# Interface mutations in a minibinder against a halobacterial output domain

The target is a halobacterial output domain-containing protein from Halobacteria, and the sequence shown may represent one domain of it. The site is a helix bearing both nonpolar and charged side chains, together with the loop before it.

Target sequence: MDIGLNSNFDIELDHRNDLPLVRGREAFEQRVEIRLTSYYTDLIGQNLDVNIVPLLELEAERVAEETPELDTLANILITPNPDVPNSLDVQIVYATGEEFFTTLSE

Starting minibinder, 87 residues: SNYSEPYKYIIELLEKAMNGEISKEDAREEFRKYYEENKKKFREELSTDDLLEIYRELKKKYGGKLASSYFFSVTMEILLSEGFFRQ

Predicted structure:
């Protein structure tokens, strides 16, 4: 269970003026966004001589193993964004067929 | 099978450790020595796609908790600290 963050990674109080909490898929999705955005920025800043996409996929799978109460993850796909340079699209697919999308950029 | 030598070595080493034949710490030190002696082979024969595939195969066979613990602490931490991803 984690403290929920908005799209700017800031805490916003919920409709009852309480700390927002997230669990399961929501916690996983938030952790993926936070950790992969930070990791992507670090990796492109290092000018590595390898394909970094599988490293980001590995990190997302690592986050999944660390997330309590996460139901079955079916797939994580990270692909270059065809329209925005230096951006990667992240697609998470659950066993139910439900999906989560986000974009990593600098 | 038709996988590279570094690929097969990582799987064999991690299986020994996860099955209890050697400790996680001994596996980590053995991996460090093997990598130091075989850096060129790793660079030429092991991709980041291969690393992802190895992890997913171990997860399928041993479960995510065990595979994640051993794969990251024994192999990935050493590869990162020893500069495998930097040229």
């Amino acid at each position: 269970m984690d403290i929920g963050l908005n799209s700017n990674f800031d805490i916003e109080l919920d409709h009852r003026n309480d700390l927002p909490l997230v669990r399961g898929r929501e916690a996983f999705e938030q952790r993926v966004e936070i950790r992969l955005t930070s990791y992507y920025t670090d990796l492109i800043g290092q000018n590595l001589d390898v394909n970094i996409v599988p490293l980001l996929e590995l990190e997302a799978e690592r986050v999944a193993e660390e997330t309590p109460e996460l139901d079955t993850l079916a797939n994580i796909l990270i692909t270059p964004n065809p329209d925005v340079p230096n951006s990667l699209d992240v697609q998470i697919v659950y066993a139910t067929g439900e999906e989560f999308f986000t974009t990593l950029s600098e | 099978s038709n996988y590279s030598e570094p690929y097969k070595y990582i799987i064999e080493l991690l299986e020994k450790a996860m099955n209890g034949e050697i400790s996680k710490e001994d596996a980590r030190e053995e991996f460090r020595k093997y990598y130091e002696e075989n850096k060129k082979k790793f660079r030429e024969e092991l991709s980041t796609d291969d690393l992802l595939e190895i992890y997913r195969e171990l997860k399928k066979k041993y479960g995510g908790k065990l595979a994640s613990s051993y794969f990251f602490s024994v192999t990935m931490e050493i590869l990162l600290s020893e500069g495998f991803f930097r040229q």

All structures and binding effects described here are computed predictions, not experimental measurements. The binder meets the site with its third and fourth helices and its C-terminal loop. Each step mutates the incumbent, the best design so far, and is compared with it.

## 1. T48V + S73D

Binder Thr48, in helix 3, rests against target Val50, Pro54 and Leu55 and hydrogen-bonds to the Asn51 backbone. Binder Ser73, in helix 4, has no stable target contact. Predicted affinity falls sharply, and the starting design remains the incumbent. The variant has no reliable bound position. Valine resembles threonine in shape but lacks its hydroxyl, so a lost hydrogen bond is a plausible cause, although S73D may contribute.

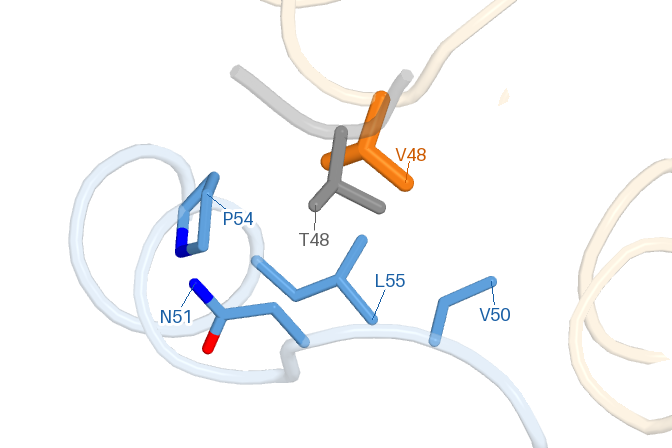
T48V is shown with target Val50, Asn51, Pro54 and Leu55, the old side chain in gray, the new in orange and the target's residues in blue. Only one of the repeated predictions is pictured each time, with dashes for its possible hydrogen bonds; the description keeps to bonds found in a majority of the models.

## 2. T48M + R86I

Binder Thr48, with its bond to target Asn51, changes alongside Arg86, a loop residue that hydrogen-bonds to target Gln46. The modelled interface deteriorates severely, and both mutations are dropped. No dependable complex emerges, possibly because neither nonpolar replacement can reproduce the original hydrogen bond.

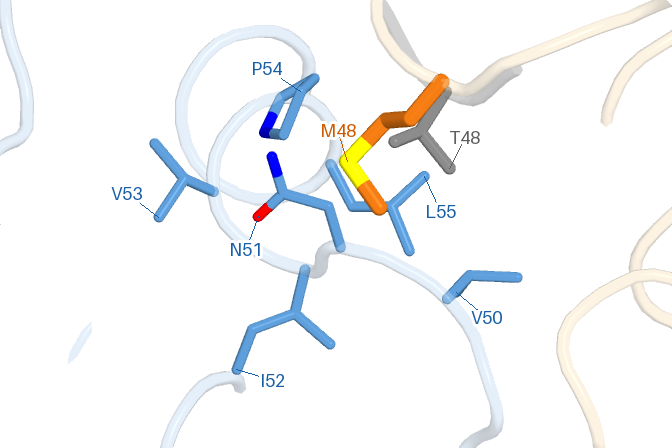
T48M is overlaid on the incumbent's pose beside target Val50 through Leu55.

## 3. L52Y + F85V

Binder Leu52, in helix 3, contacts target Pro54, Glu57 and Leu58, while binder Phe85, in the loop, covers target Val50 and Leu55. The pair is predicted to bind far worse and is discarded. Its placement is uncertain. Tyrosine may fit poorly against the target helix, and valine may leave nonpolar surface uncovered.

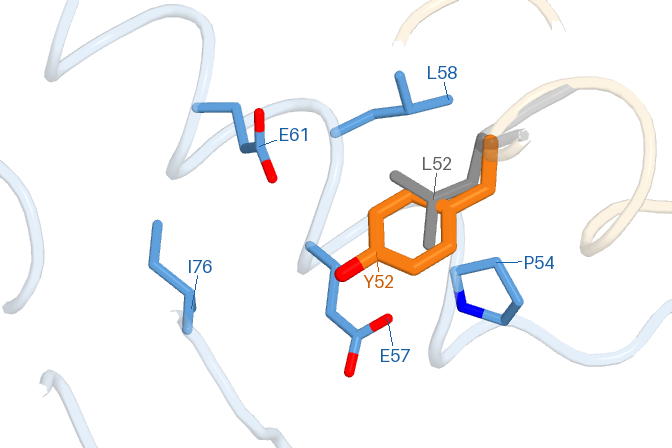
L52Y is superimposed on the incumbent's pose with target Pro54, Glu57, Leu58, Glu61 and Ile76.

## 4. T48V + F72M

Valine again replaces binder Thr48 near target Asn51, now with a mutation at Phe72, which reaches from helix 4 to target Leu58 and Arg62. The variant is far inferior by the score, so the incumbent stands. No convincing pose is found. The recurrence of T48V casts suspicion on the missing hydroxyl, but losing the aromatic ring could also be costly.

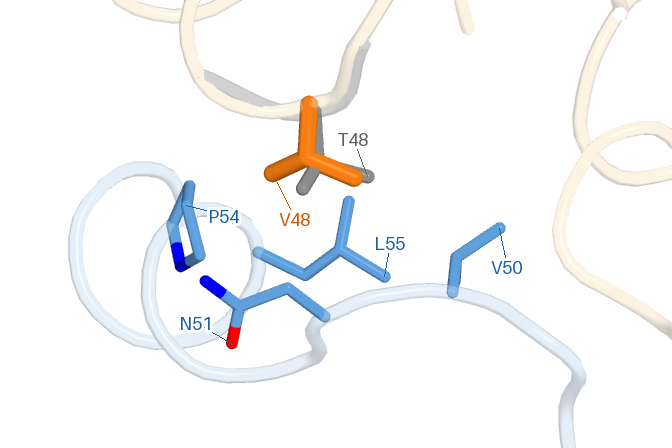
T48V is placed on the incumbent's pose among target Val50, Asn51, Pro54 and Leu55.

## 5. D49E + R86N

Binder Asp49, in helix 3, lies against target Pro54, and binder Arg86 bonds to target Gln46. Predicted affinity probably falls, and neither mutation is kept. Binder Glu49 preserves the proline contact and adds a hydrogen bond to target Asn51, whereas Asn86 only grazes target Gln46 and Leu48. The shorter reach of asparagine may cost more than the new bond supplies.

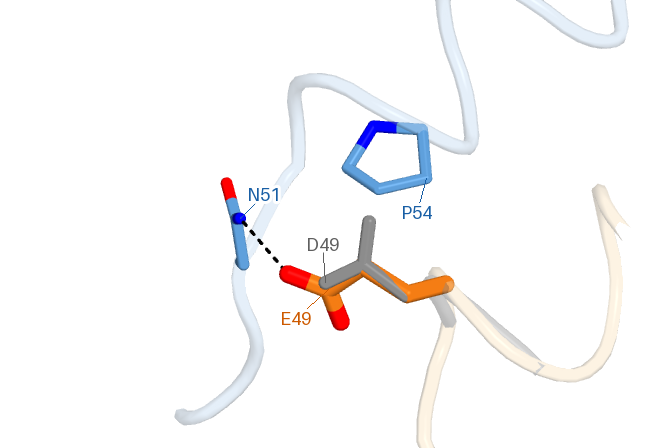
D49E appears with target Asn51 and Pro54.

## 6. T48I + D49L

Binder Thr48 and Asp49, neighbours that both touch target Pro54, become hydrophobic. This design is predicted to bind much worse and is set aside. It cannot be positioned reliably, which suggests that extra nonpolar bulk is no substitute for the threonine's bond to the target backbone.

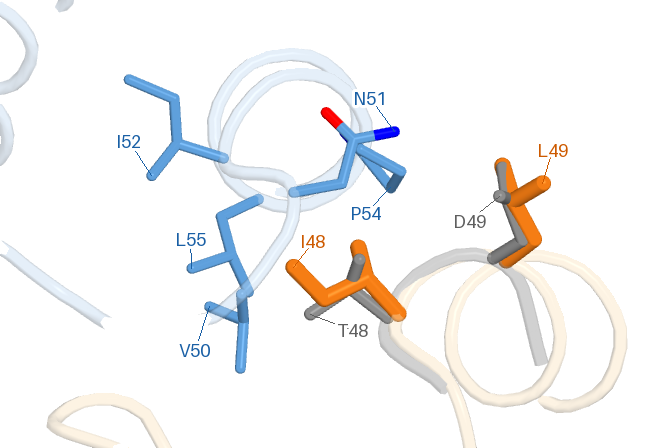
T48I + D49L is overlaid on the incumbent's pose with target Val50, Asn51, Ile52, Pro54 and Leu55.

## 7. G64R + F72M

In binder helix 4, Gly64 brushes target Glu65, and Phe72 sits against target Leu58 and Arg62. The modelled interface deteriorates greatly, leaving the incumbent in place. Although arginine could in principle pair with the glutamate, no settled complex results. F72M is shared with step 4, hinting that the ring matters, but neither step isolates it.

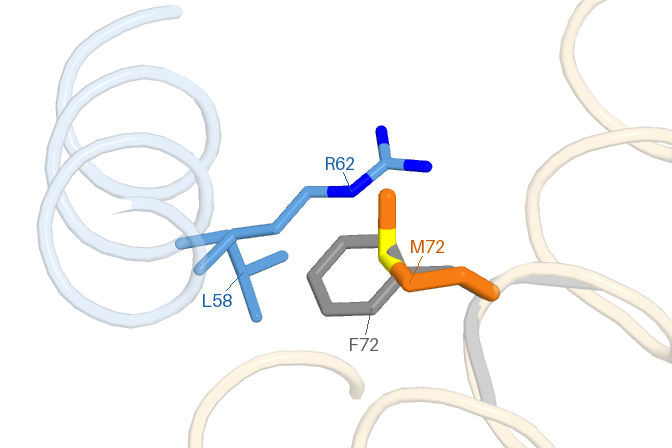
F72M is superimposed on the incumbent's pose beside target Leu58 and Arg62.

## 8. L52A + G64E

Alanine replaces binder Leu52, which touches target Pro54, Glu57 and Leu58, and glutamate replaces binder Gly64 near target Glu65. Predicted affinity falls steeply, and the pair is rejected. The bound arrangement is unresolved. Alanine probably removes useful packing, and the added negative charge may repel the target's glutamates.

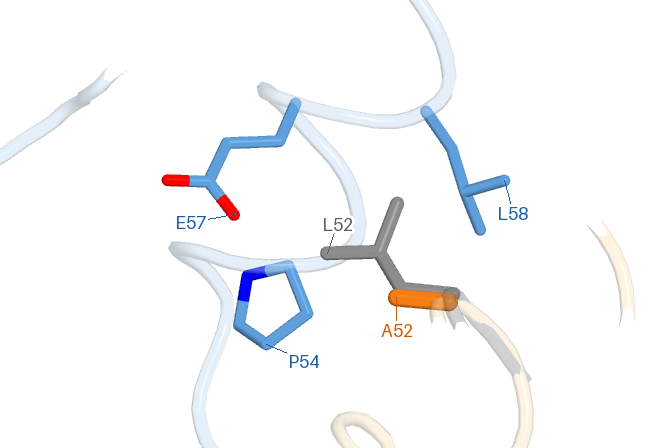
L52A is placed on the incumbent's pose with target Pro54, Glu57 and Leu58.

## 9. E44K + M76L

Binder Glu44, in helix 2, makes no persistent target contact, while Met76, in helix 4, leans on target Leu58. The modelled interface improves, and this variant becomes the incumbent. Lys44 likewise has no lasting partner, and Leu76 only skims target Leu55 and Leu58, so the contacts do not explain the gain. The charge reversal may suit the acidic target, or leucine may steady the binder's helix.

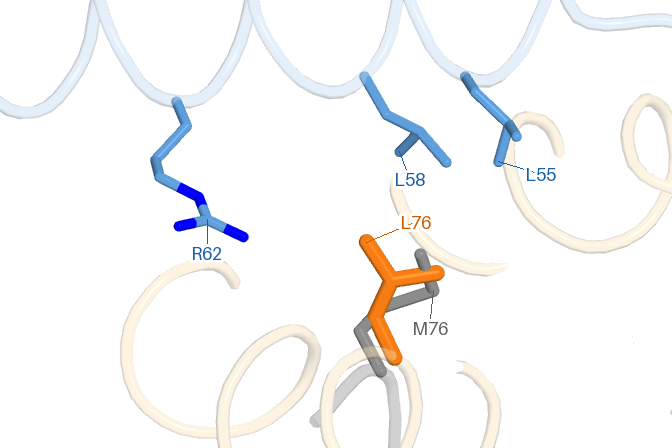
M76L is shown near target Leu55, Leu58 and Arg62.

## 10. L52F + F72R

Binder Leu52 and Phe72 meet target Leu58 from different helices, and Phe72 also touches target Arg62. By the score the variant is greatly inferior, and it is not retained. No trustworthy pose remains. Phenylalanine may be too bulky at position 52, while arginine would bring positive charge to a leucine and another arginine.

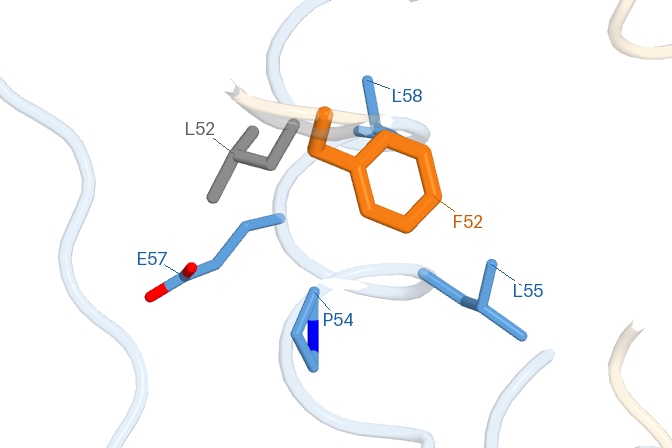
L52F is overlaid on the incumbent's pose with target Pro54, Leu55, Glu57 and Leu58.

## 11. Y55F + G64H

Binder Tyr55, in helix 3, lies across target Leu58 and Glu61, and binder Gly64 scarcely reaches target Glu65. Predicted affinity rises, and both mutations join E44K + M76L in the incumbent.

Phe55 keeps the tyrosine's contacts, while His64 hydrogen-bonds to the backbone of target Glu61 and nestles against Ala64 and Glu65. Elsewhere, binder Arg56 gains a salt bridge to target Glu57, and binder Lys65 exchanges its backbone hydrogen bond to Glu65 for packing. The histidine's contacts offer a likely explanation, though its effect cannot be separated from that of Y55F.

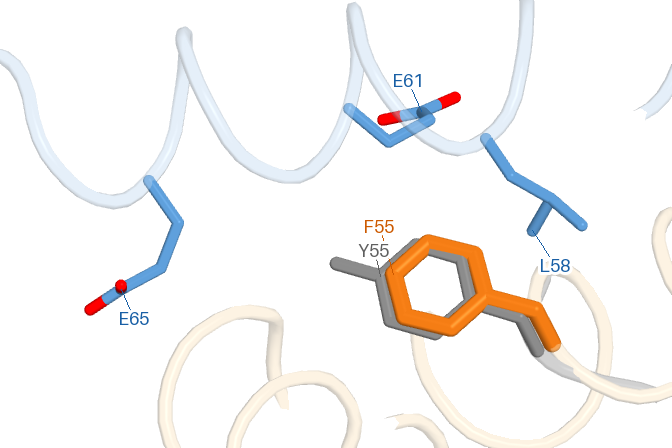
Y55F appears beside target Leu58, Glu61 and Glu65.

## 12. F55N + K65N

Asparagines replace binder Phe55, which covers target Leu58 and Glu61, and Lys65, which rests on target Glu65. The result is predicted to bind far worse and is discarded. Its position on the target is unclear. Loss of aromatic packing and loss of positive charge near the glutamates are both plausible causes.

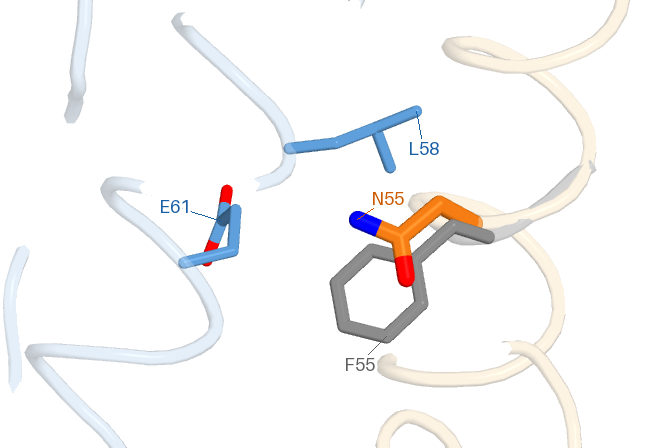
F55N is superimposed on the incumbent's pose with target Leu58 and Glu61.

## 13. S68R + F71M

In binder helix 4, Ser68 contacts target Glu65 and Phe71 contacts target Leu58. The modelled interface deteriorates sharply, so neither change carries forward. No reliable complex is obtained. Arginine may be too large for the serine's space despite its complementary charge, and methionine may pack less well than the ring.

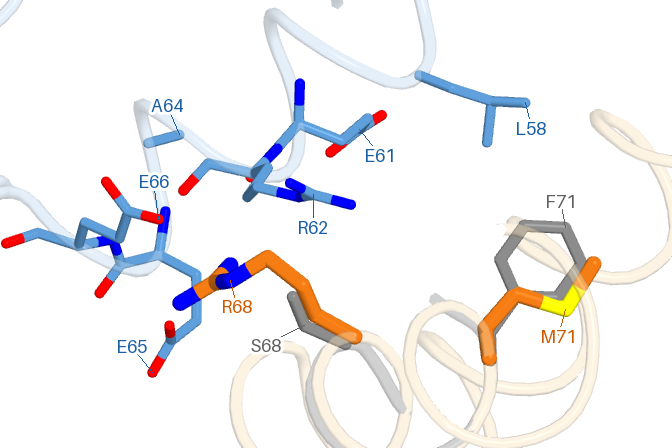
S68R + F71M is placed on the incumbent's pose with target Leu58, Glu61, Arg62, Ala64, Glu65 and Glu66.

## 14. T48S + H64G

Binder Thr48 and His64 hydrogen-bond to the target backbone at Asn51 and Glu61, respectively. Predicted affinity falls a long way, and the incumbent holds. The variant lacks a well-defined pose. Earlier incumbents tolerate Gly64, so this suggests that threonine's methyl group matters as well as its hydroxyl, although removing the histidine probably adds to the loss.

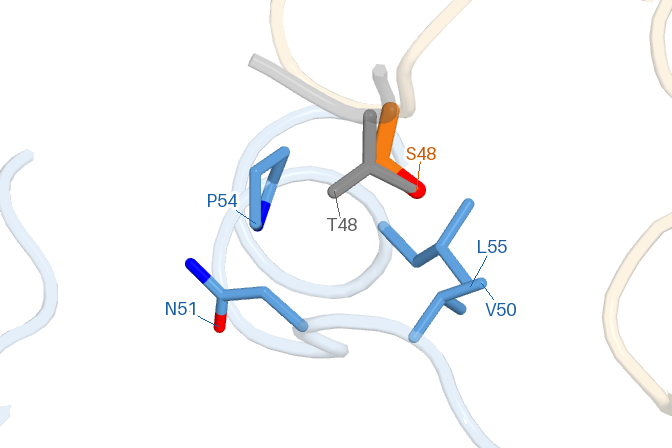
T48S is shown with target Val50, Asn51, Pro54 and Leu55.

## 15. K59I + Q87L

Binder Lys59, in helix 3, forms a salt bridge with target Glu61, and the terminal Gln87 touches target Asp49. The variant is much inferior by the score and is dropped. It has no dependable placement, perhaps because both mutations set nonpolar groups beside acidic residues and one eliminates an ion pair.

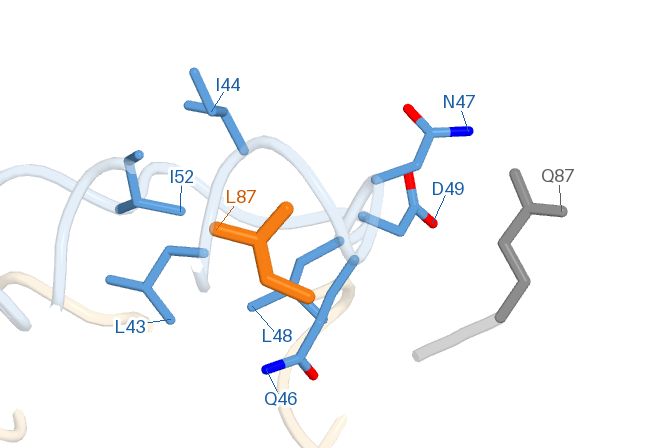
Q87L is overlaid on the incumbent's pose near target residues including Gln46, Asn47, Leu48 and Asp49.

## 16. R56Q + K65Q

Binder Arg56, in helix 3, forms salt bridges with target Glu57 and Glu61 and hydrogen-bonds to the Ile76 backbone. Binder Lys65 lies against target Glu65. Predicted affinity falls heavily, and the incumbent is unchanged.

Gln56 makes only a hydrogen bond to target Glu61, Gln65 still contacts Glu65, and binder His64 gains a hydrogen bond to Glu61. Neutral hydrogen bonding apparently cannot replace the positive charges and the reach of arginine.

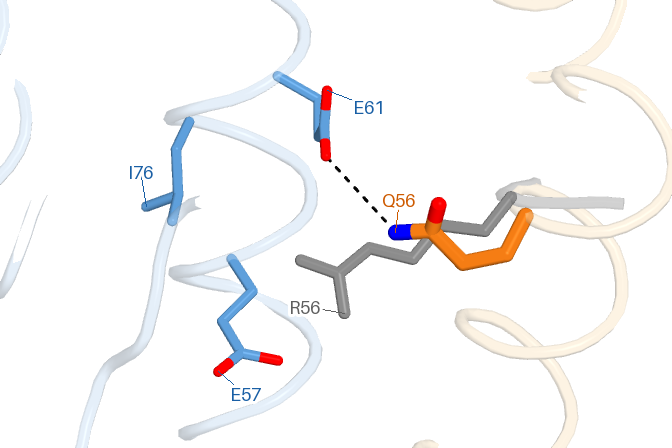
R56Q appears with target Glu57, Glu61 and Ile76.

## 17. K59Y + Q87E

Tyrosine replaces binder Lys59, the partner of target Glu61, and glutamate replaces binder Gln87 beside target Asp49. The pair is predicted to bind much worse and is rejected. No clear bound position is found. As in step 15, the lysine's salt bridge cannot form, and Glu87 may also repel the target aspartate.

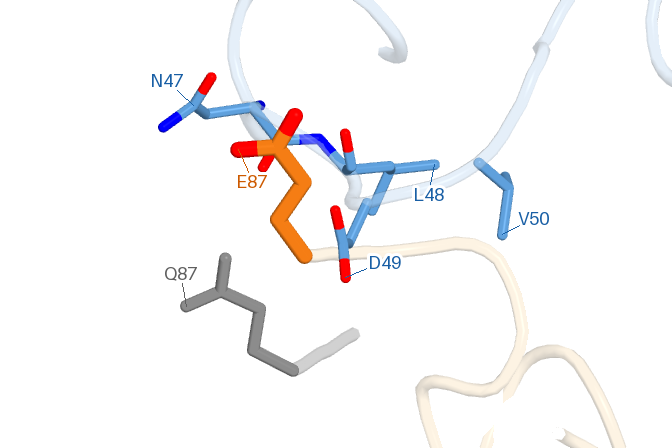
Q87E is superimposed on the incumbent's pose with target Asn47, Leu48, Asp49 and Val50.

## Final design and target preferences

The best design is that of step 11, carrying E44K + Y55F + G64H + M76L. It is predicted to bind far better than the start, and its interface is modelled with confidence.

Final sequence: SNYSEPYKYIIELLEKAMNGEISKEDAREEFRKYYEENKKKFRKELSTDDLLEIFRELKKKYGHKLASSYFFSVTLEILLSEGFFRQ

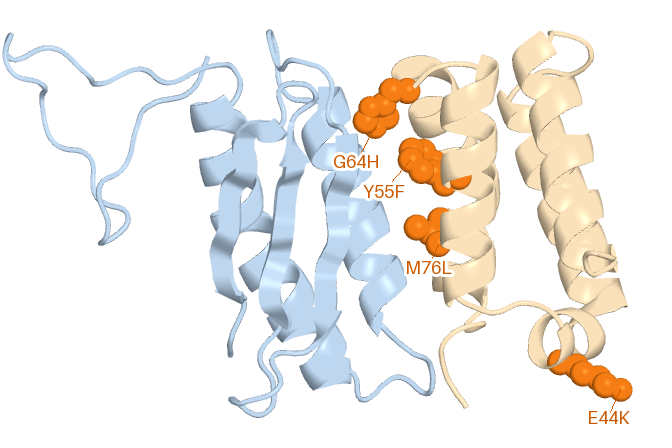
The final complex shows the target in pale blue and the binder in pale orange, with side chains that differ from the start as orange spheres.

Because all mutations come in pairs, preferences at single positions are inferences. The predictions favor a hydrophobic cluster around target Leu58, made of binder Leu52 and the rings of Phe55, Phe71 and Phe72. Beside it, they favor positive charge, with binder Arg56 and Lys59 pairing with target Glu61, Arg56 also reaching Glu57, and Lys65 lying against Glu65. Binder His64 adds a bond to the target backbone, with the small Ser68 close by.

At the target loop, the preferred binder residues are Thr48, which combines packing with a hydrogen bond, aromatic Phe85, and the long polar Arg86 and Gln87. Lys44 and Leu76 are favored together despite little direct contact. The predictions argue against replacing Thr48, resizing Leu52, removing the aromatic rings, neutralizing the basic residues, or placing acidic side chains opposite target Asp49 and Glu65.